Designing a minibinder for the STAS/SEC14 domain-containing protein of Sandaracinus amylolyticus

The target is the STAS/SEC14 domain-containing protein from Sandaracinus amylolyticus.

Target sequence: MKLPRRISRYDAENDLLFVDATGIKASTIEMVDAIFDELDALAEKYPGRYAMICWKDVEIGSPAVAAHYGARAAKWNARLAGAVRYAANDPVLRSYIRTEALKHQKSGMRSNLFETYEEALQAVREMRDARKRA

Starting binder: MRRELTDEEIEELEREFGPEEALRLIFEEAERRGIPLEEARRKVLKIIRDFISQGIPPSANAILDELEEQRR

Every structure and every effect on binding described here is predicted by computation, not measured.

The first mutant changes binder Asp7 to Asn and Leu13 to Ala, and it scores above the starting design. Asn7 grazes target Asp57, where Asp7 had no stable partner, while Ala13 gives up a faint touch on target Leu102. Binder Leu23 gains a backbone hydrogen bond to target Ser95, although packing on target Thr99 and Glu59 is lost. Removing a negative charge may ease the approach to Asp57, even though binder Glu11 now sits near that acid. This mutant becomes the parent, the design on which further changes are made.

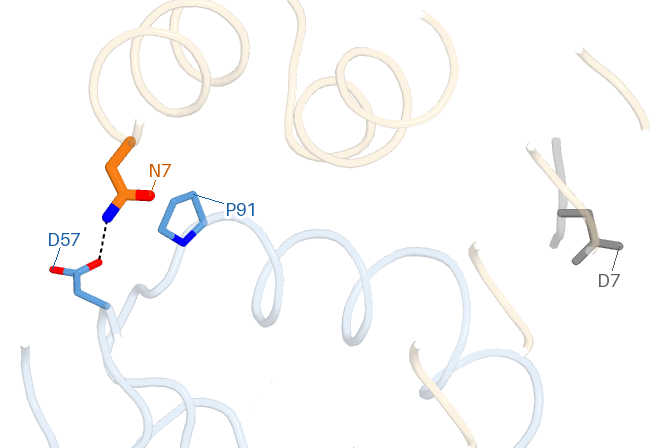
Asp7 to Asn near target Asp57 and Pro91, with the old binder overlaid on the new pose, the old side chain gray, the new one orange and target residues blue. These views use one predicted model apiece and draw its polar contacts as dashes; some don't hold up in repeat predictions, and the text doesn't count them.

Changing Ile56 to Met and Pro57 to Tyr gives a mutant that scores far below the parent. These binder loop residues both pack on target Ile60 and Tyr69, with Ile56 also covering Ala66 and Gly70, and Pro57 covering Trp55 and Val58. The mutant has no reliable predicted placement, perhaps because this hydrophobic patch needs a compact, rigid loop.

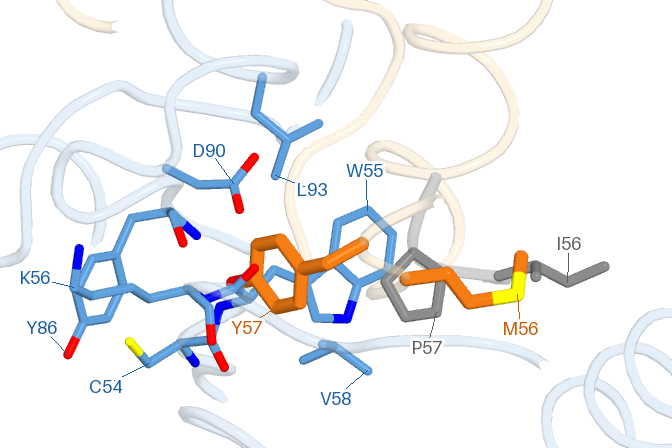
Ile56 to Met and Pro57 to Tyr, overlaid on the parent's pose, with target Trp55, Val58 and Leu93.

With Leu45 to Glu and Ile52 to Glu, the binder scores far below the parent. Leu45 had rested on target Tyr96 and Glu100, and Ile52 on target Trp55, Tyr96 and Leu113. No convincing complex emerges. Burying carboxylates against hydrophobic side chains, with one also beside an acid, is the likely problem.

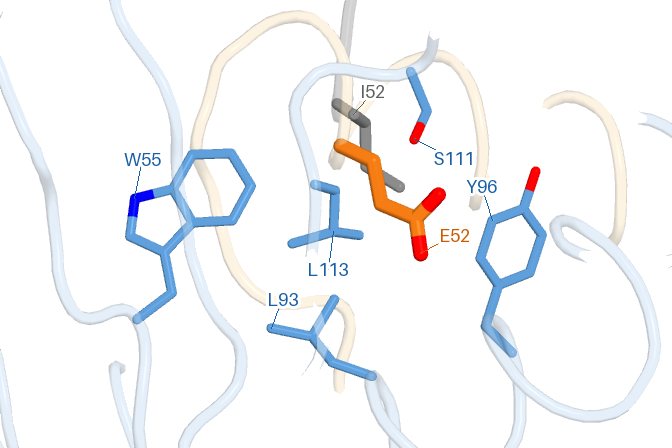
Ile52 to Glu, overlaid on the parent's pose, with target Trp55, Tyr96 and Leu113.

Ser59 to Asn with Ala60 to Glu scores far below the parent. Binder Asn59 turns light contacts into packing on target Glu59 and a hydrogen bond to the target Ile60 backbone, while binder Glu60 loses alanine's slight touch on target Val92. However, the binder shifts, and its first helix loses packing on target Pro91 and a salt bridge to target Arg94. Those distant losses may outweigh the local gain.

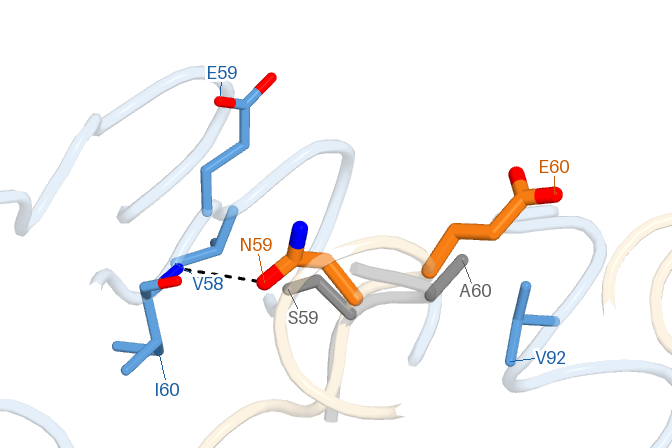
Ser59 to Asn and Ala60 to Glu, with target Val58, Glu59, Ile60 and Val92.

The next mutant carries Ala22 to Gln and Leu45 to Lys, and its score falls far below the parent's. Binder Ala22 had fitted against target Pro91, and Leu45 against target Tyr96 and Glu100. The mutant cannot be placed with confidence. Lysine could in principle pair with Glu100, but crowding at position 22 or lost hydrophobic packing at 45 may matter more.

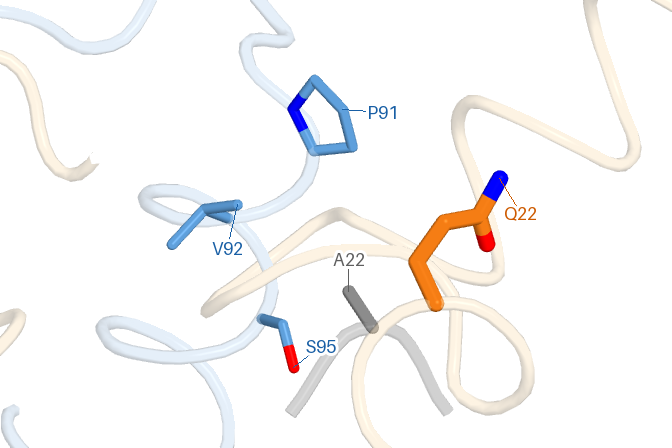
Ala22 to Gln, overlaid on the parent's pose, with target Pro91, Val92 and Ser95.

Leu23 to Lys and Glu66 to Ala together score far below the parent. Binder Leu23 had packed on target Ser95 and made a backbone hydrogen bond to it, while Glu66 only brushed target Pro63. Neither replacement holds a contact, and binder Pro19 comes off target Arg98. Since position 23 loses more, it is the likelier cause.

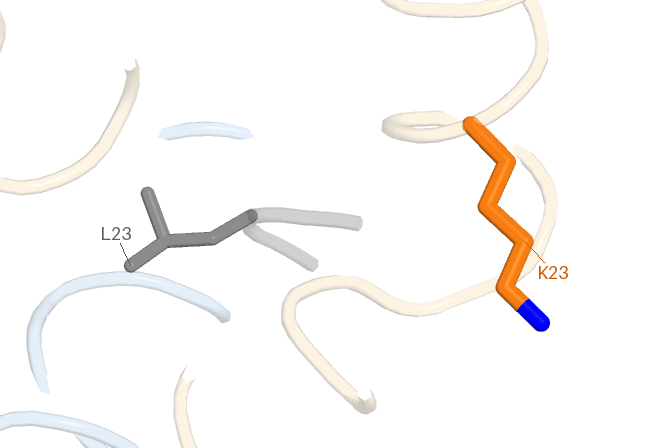
Leu23 to Lys, with the old binder overlaid on the new pose and no target residue close enough to draw.

When Ile56 goes to Val and Glu69 to Lys, the mutant scores below the parent. Valine keeps target Ile60 and Tyr69 but no longer reaches Ala66 and Gly70, whereas lysine packs on target Pro63 just as glutamate did. Binder Leu45 regains target Thr99, and binder Leu23 loses its hydrogen bond. Being one carbon shorter, valine probably underfills the patch.

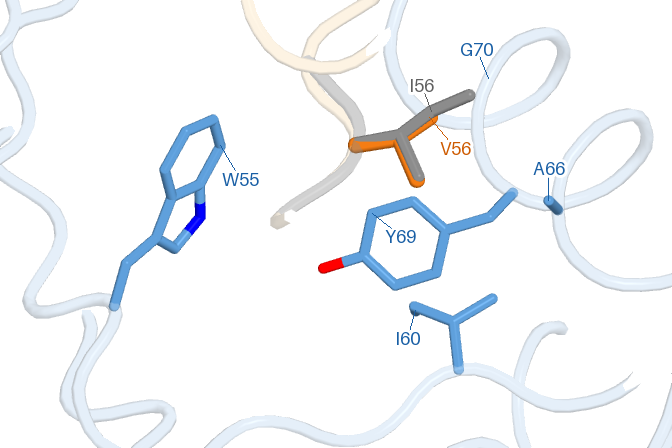
Ile56 to Val, with target Ile60, Ala66, Tyr69 and Gly70.

A mutant with Ile10 to Phe and Glu14 to Thr scores about level with the parent, which is kept. Phe10 retains target Pro91 and adds Val92, while Thr14 reduces the salt bridge with target Arg94 to a light touch. The gain and loss may cancel, or neither may matter much.

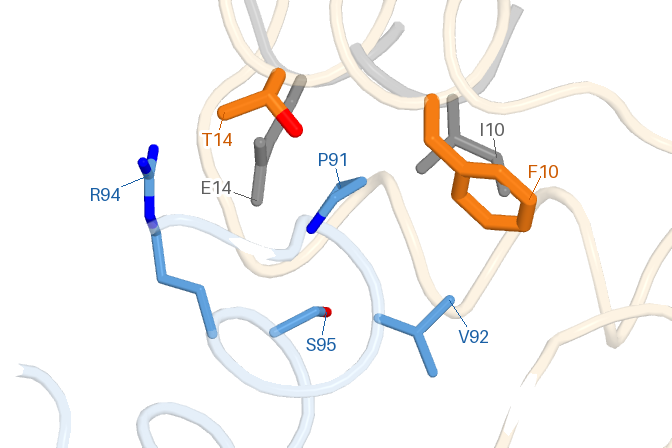
Ile10 to Phe and Glu14 to Thr, with target Pro91, Val92 and Arg94.

Pairing Ile10 to Leu with Pro57 to Glu puts the score far below the parent's. Binder Ile10 had packed on target Pro91, and Pro57 on target Trp55, Val58, Ile60 and Tyr69. The new complex is too uncertain to read contacts from. Leucine is a mild change, so suspicion falls on glutamate, which brings charge and flexibility to a snug hydrophobic site.

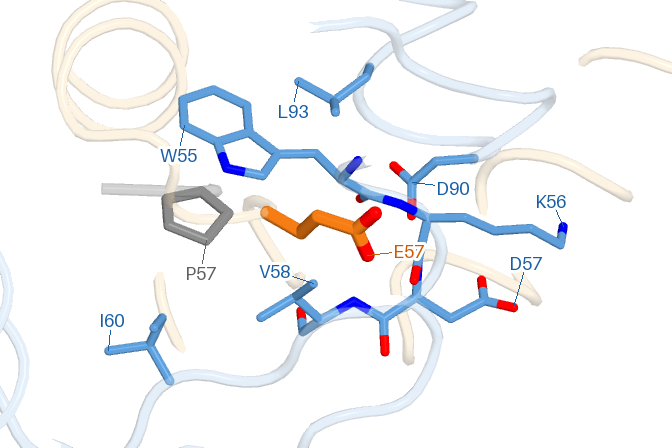
Pro57 to Glu, overlaid on the parent's pose, with target Trp55, Val58 and Ile60.

Ile10 to Leu, this time with Ala62 to Phe, scores far below the parent. Leu10 keeps the packing on target Pro91. Binder Ala62 had sat on target Ile60, but the phenyl ring lies on target Ser62, Pro63 and Ala66 instead. Binder Pro58 loses target Trp55 and binder Asp65 loses target Pro63, suggesting that the ring props the surfaces apart.

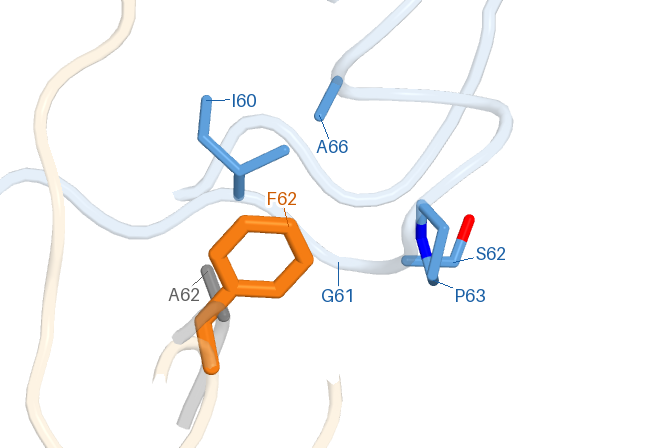
Ala62 to Phe, with target Ile60, Ser62, Pro63 and Ala66.

After Glu66 to Arg and Glu69 to Asn, the binder scores far below the parent. Both glutamates had met target Pro63, Glu66 only marginally. Now Arg66 has no stable partner and Asn69 just skims the proline. The binder also shifts, and its Ala62 leaves target Ile60, so this part of the fourth helix may help set the orientation.

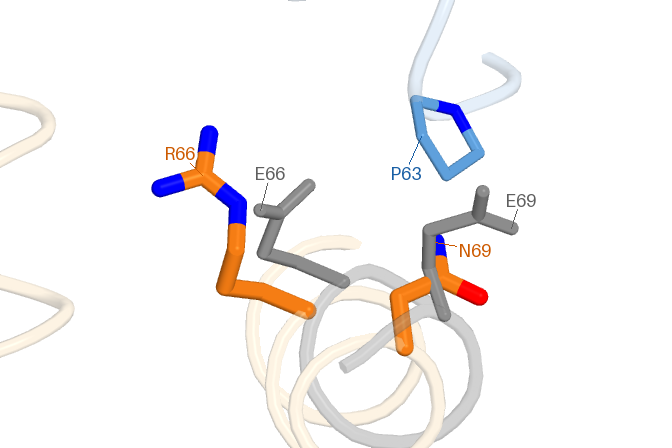
Glu69 to Asn and Glu66 to Arg, with target Pro63.

The mutant combining Leu45 to Ile and Ile56 to Ala scores far below the parent. It has no dependable placement on the target. Alanine presumably leaves much of target Ile60, Ala66, Tyr69 and Gly70 uncovered, extending the trend seen with valine. Isoleucine's different branching could also fit target Tyr96 and Glu100 less well.

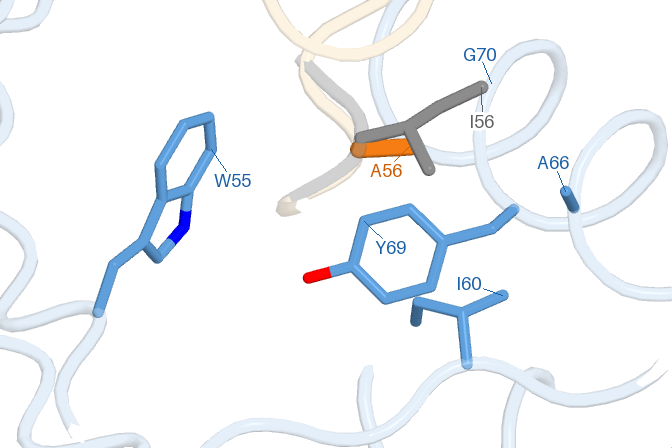
Ile56 to Ala, overlaid on the parent's pose, with target Ile60, Ala66, Tyr69 and Gly70.

Reverting Asn7 to Asp while changing Leu23 to Ala scores below the parent. Position 7 loses its faint contact with target Asp57, and position 23 loses both its packing and its backbone hydrogen bond with target Ser95. Lysine lost these too, which suggests that leucine's side chain helps hold the backbone in place.

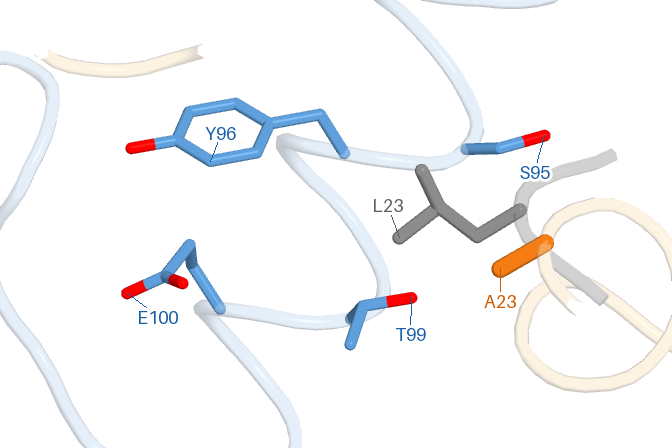
Leu23 to Ala, with target Ser95, Tyr96, Thr99 and Glu100.

Leu23 to Val plus Arg49 to Tyr takes the score far below the parent's. Val23 only grazes target Ser95, and Tyr49 packs on target Met109 where arginine lay on target Tyr96. Binder Ile26 also loses target Val92. Both changes plausibly loosen the hold on this target helix, but their shares cannot be separated.

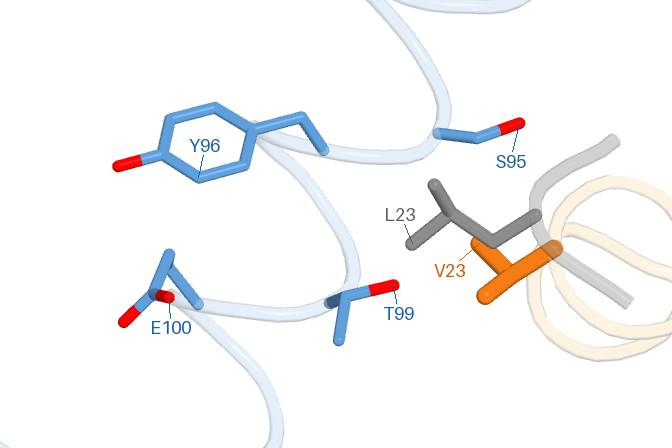
Leu23 to Val, with target Ser95, Tyr96, Thr99 and Glu100.

With Pro19 to Ala and Glu66 to Arg, the mutant scores below the parent. Ala19 keeps a backbone hydrogen bond to target Ser95 but packs on that serine instead of target Arg98, and Arg66 loses the slight touch on target Pro63. Binder Leu23 loses its hydrogen bond, and binder Ala62 leaves target Ile60. That separation occurs in both Arg66 mutants, so the arginine may contribute.

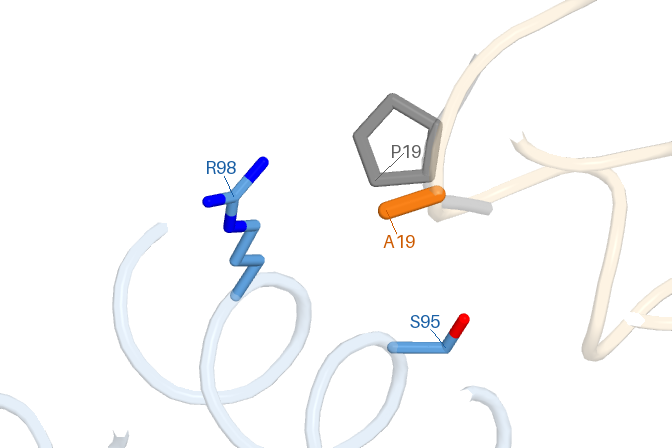
Pro19 to Ala, with target Ser95 and Arg98.

Ile10 to Leu with Phe51 to Trp scores above the parent. Leu10 sits on target Pro91 as isoleucine did, while Trp51 packs on target Ala66, which phenylalanine hardly reached. Binder Arg49 comes off target Tyr96. The larger ring is a plausible source of the gain, though neither change is tested alone. Both carry forward in the new parent.

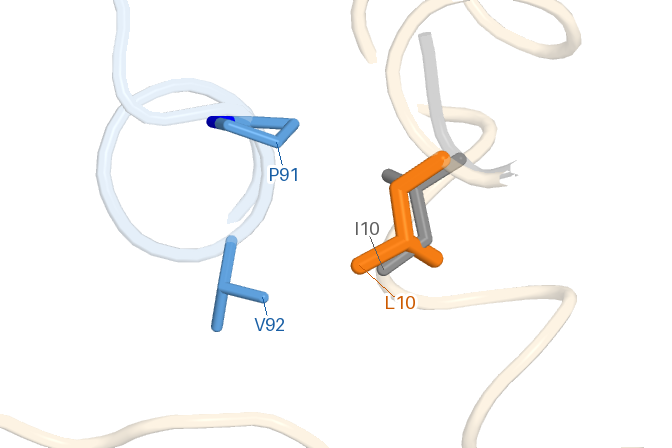
Ile10 to Leu, with target Pro91 and Val92.

Changing Glu21 to Gly and Arg49 to Glu lifts the score above that of this parent. Position 21 brushes target Ser95 either way. Arg49 had packed on and hydrogen bonded to target His104, whereas Glu49 merely skims target Tyr96, so the local contacts do not explain the gain. Elsewhere, binder Glu14 gains a salt bridge to target Arg98, and binder Ala22 gains packing on target Val92 and a backbone hydrogen bond to Ser95. Hydrogen bonds from binder Asn7 and Leu23 are lost, as is Glu14's packing on target Pro91. Glycine may let the loop settle differently. This mutant becomes the parent.

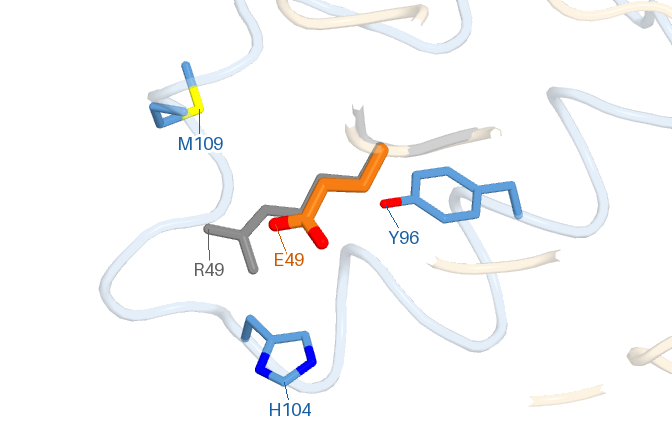
Arg49 to Glu, with target Tyr96, His104 and Met109.

Trp51 to Phe together with Gln54 to Arg scores about the same as the parent, which stays. Phe51 falls back to a faint contact with target Ala66. Arg54 grazes target Gly70 and Ala73, as glutamine did, plus Ala66 and Ala67, and binder Glu49 gains packing and a hydrogen bond with target Tyr96. Either these additions compensate, or the tryptophan matters less than it seemed.

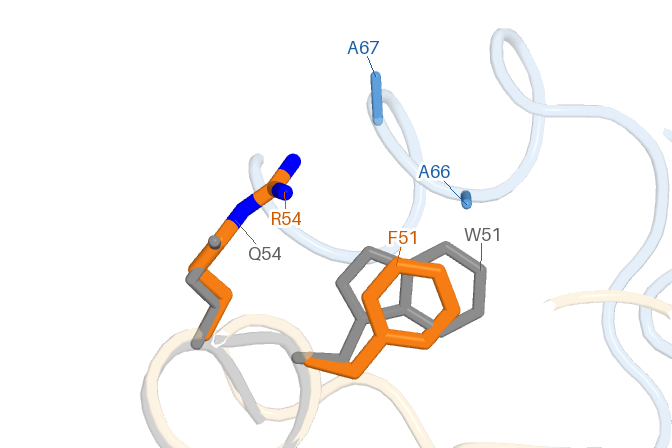
Gln54 to Arg and Trp51 to Phe, with target Ala66 and Ala67.

The best design overall carries Asp7 to Asn, Ile10 to Leu, Leu13 to Ala, Glu21 to Gly, Arg49 to Glu and Phe51 to Trp. It scores far above the starting binder, and its interface is predicted with confidence.

Final binder: MRRELTNEELEEAEREFGPEGALRLIFEEAERRGIPLEEARRKVLKIIEDWISQGIPPSANAILDELEEQRR

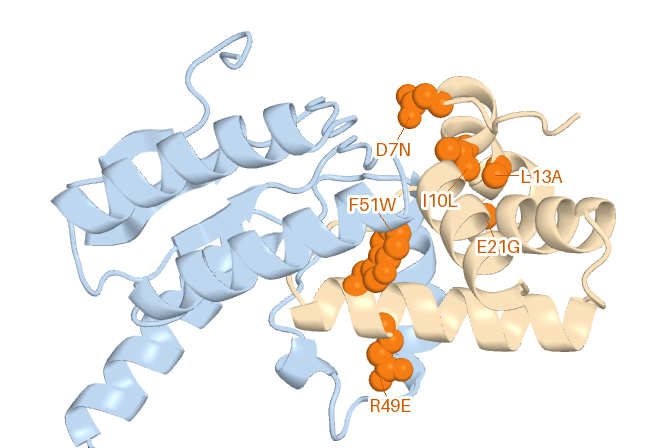
The whole final complex, with the target pale blue, the binder pale orange and side chains that differ from the start as orange spheres.

For this target, the predictions favor a closely fitted hydrophobic center. Binder Ile56, Pro57 and Pro58 cover the patch around target Trp55, Ile60 and Tyr69, while binder Leu45, Ile48 and Ile52 gather on target Tyr96. Next to them, a small Ala22, a full-length Leu23 and Ile26 meet the target helix from Pro91 to Tyr96. On the other side, the predictions favor a small Ala62 against target Ile60, with binder Asp65 and Glu69 resting on target Pro63.

The predicted gains come around the rim, always from paired changes. The favored binder has a hydrophobic residue at 10 on target Pro91, Glu14 within reach of target Arg94 and Arg98, an aromatic ring at 51 by target Ala66, Asn7 together with Ala13, and Gly21 together with Glu49. Although the losses also come from pairs, the predictions argue against charge at binder positions 23, 45, 52 and 57, shorter side chains at 23 and 56, added bulk at 22, 57 and 62, and replacing Glu66. They also disfavor a new local contact that comes at the price of shifting the whole binder.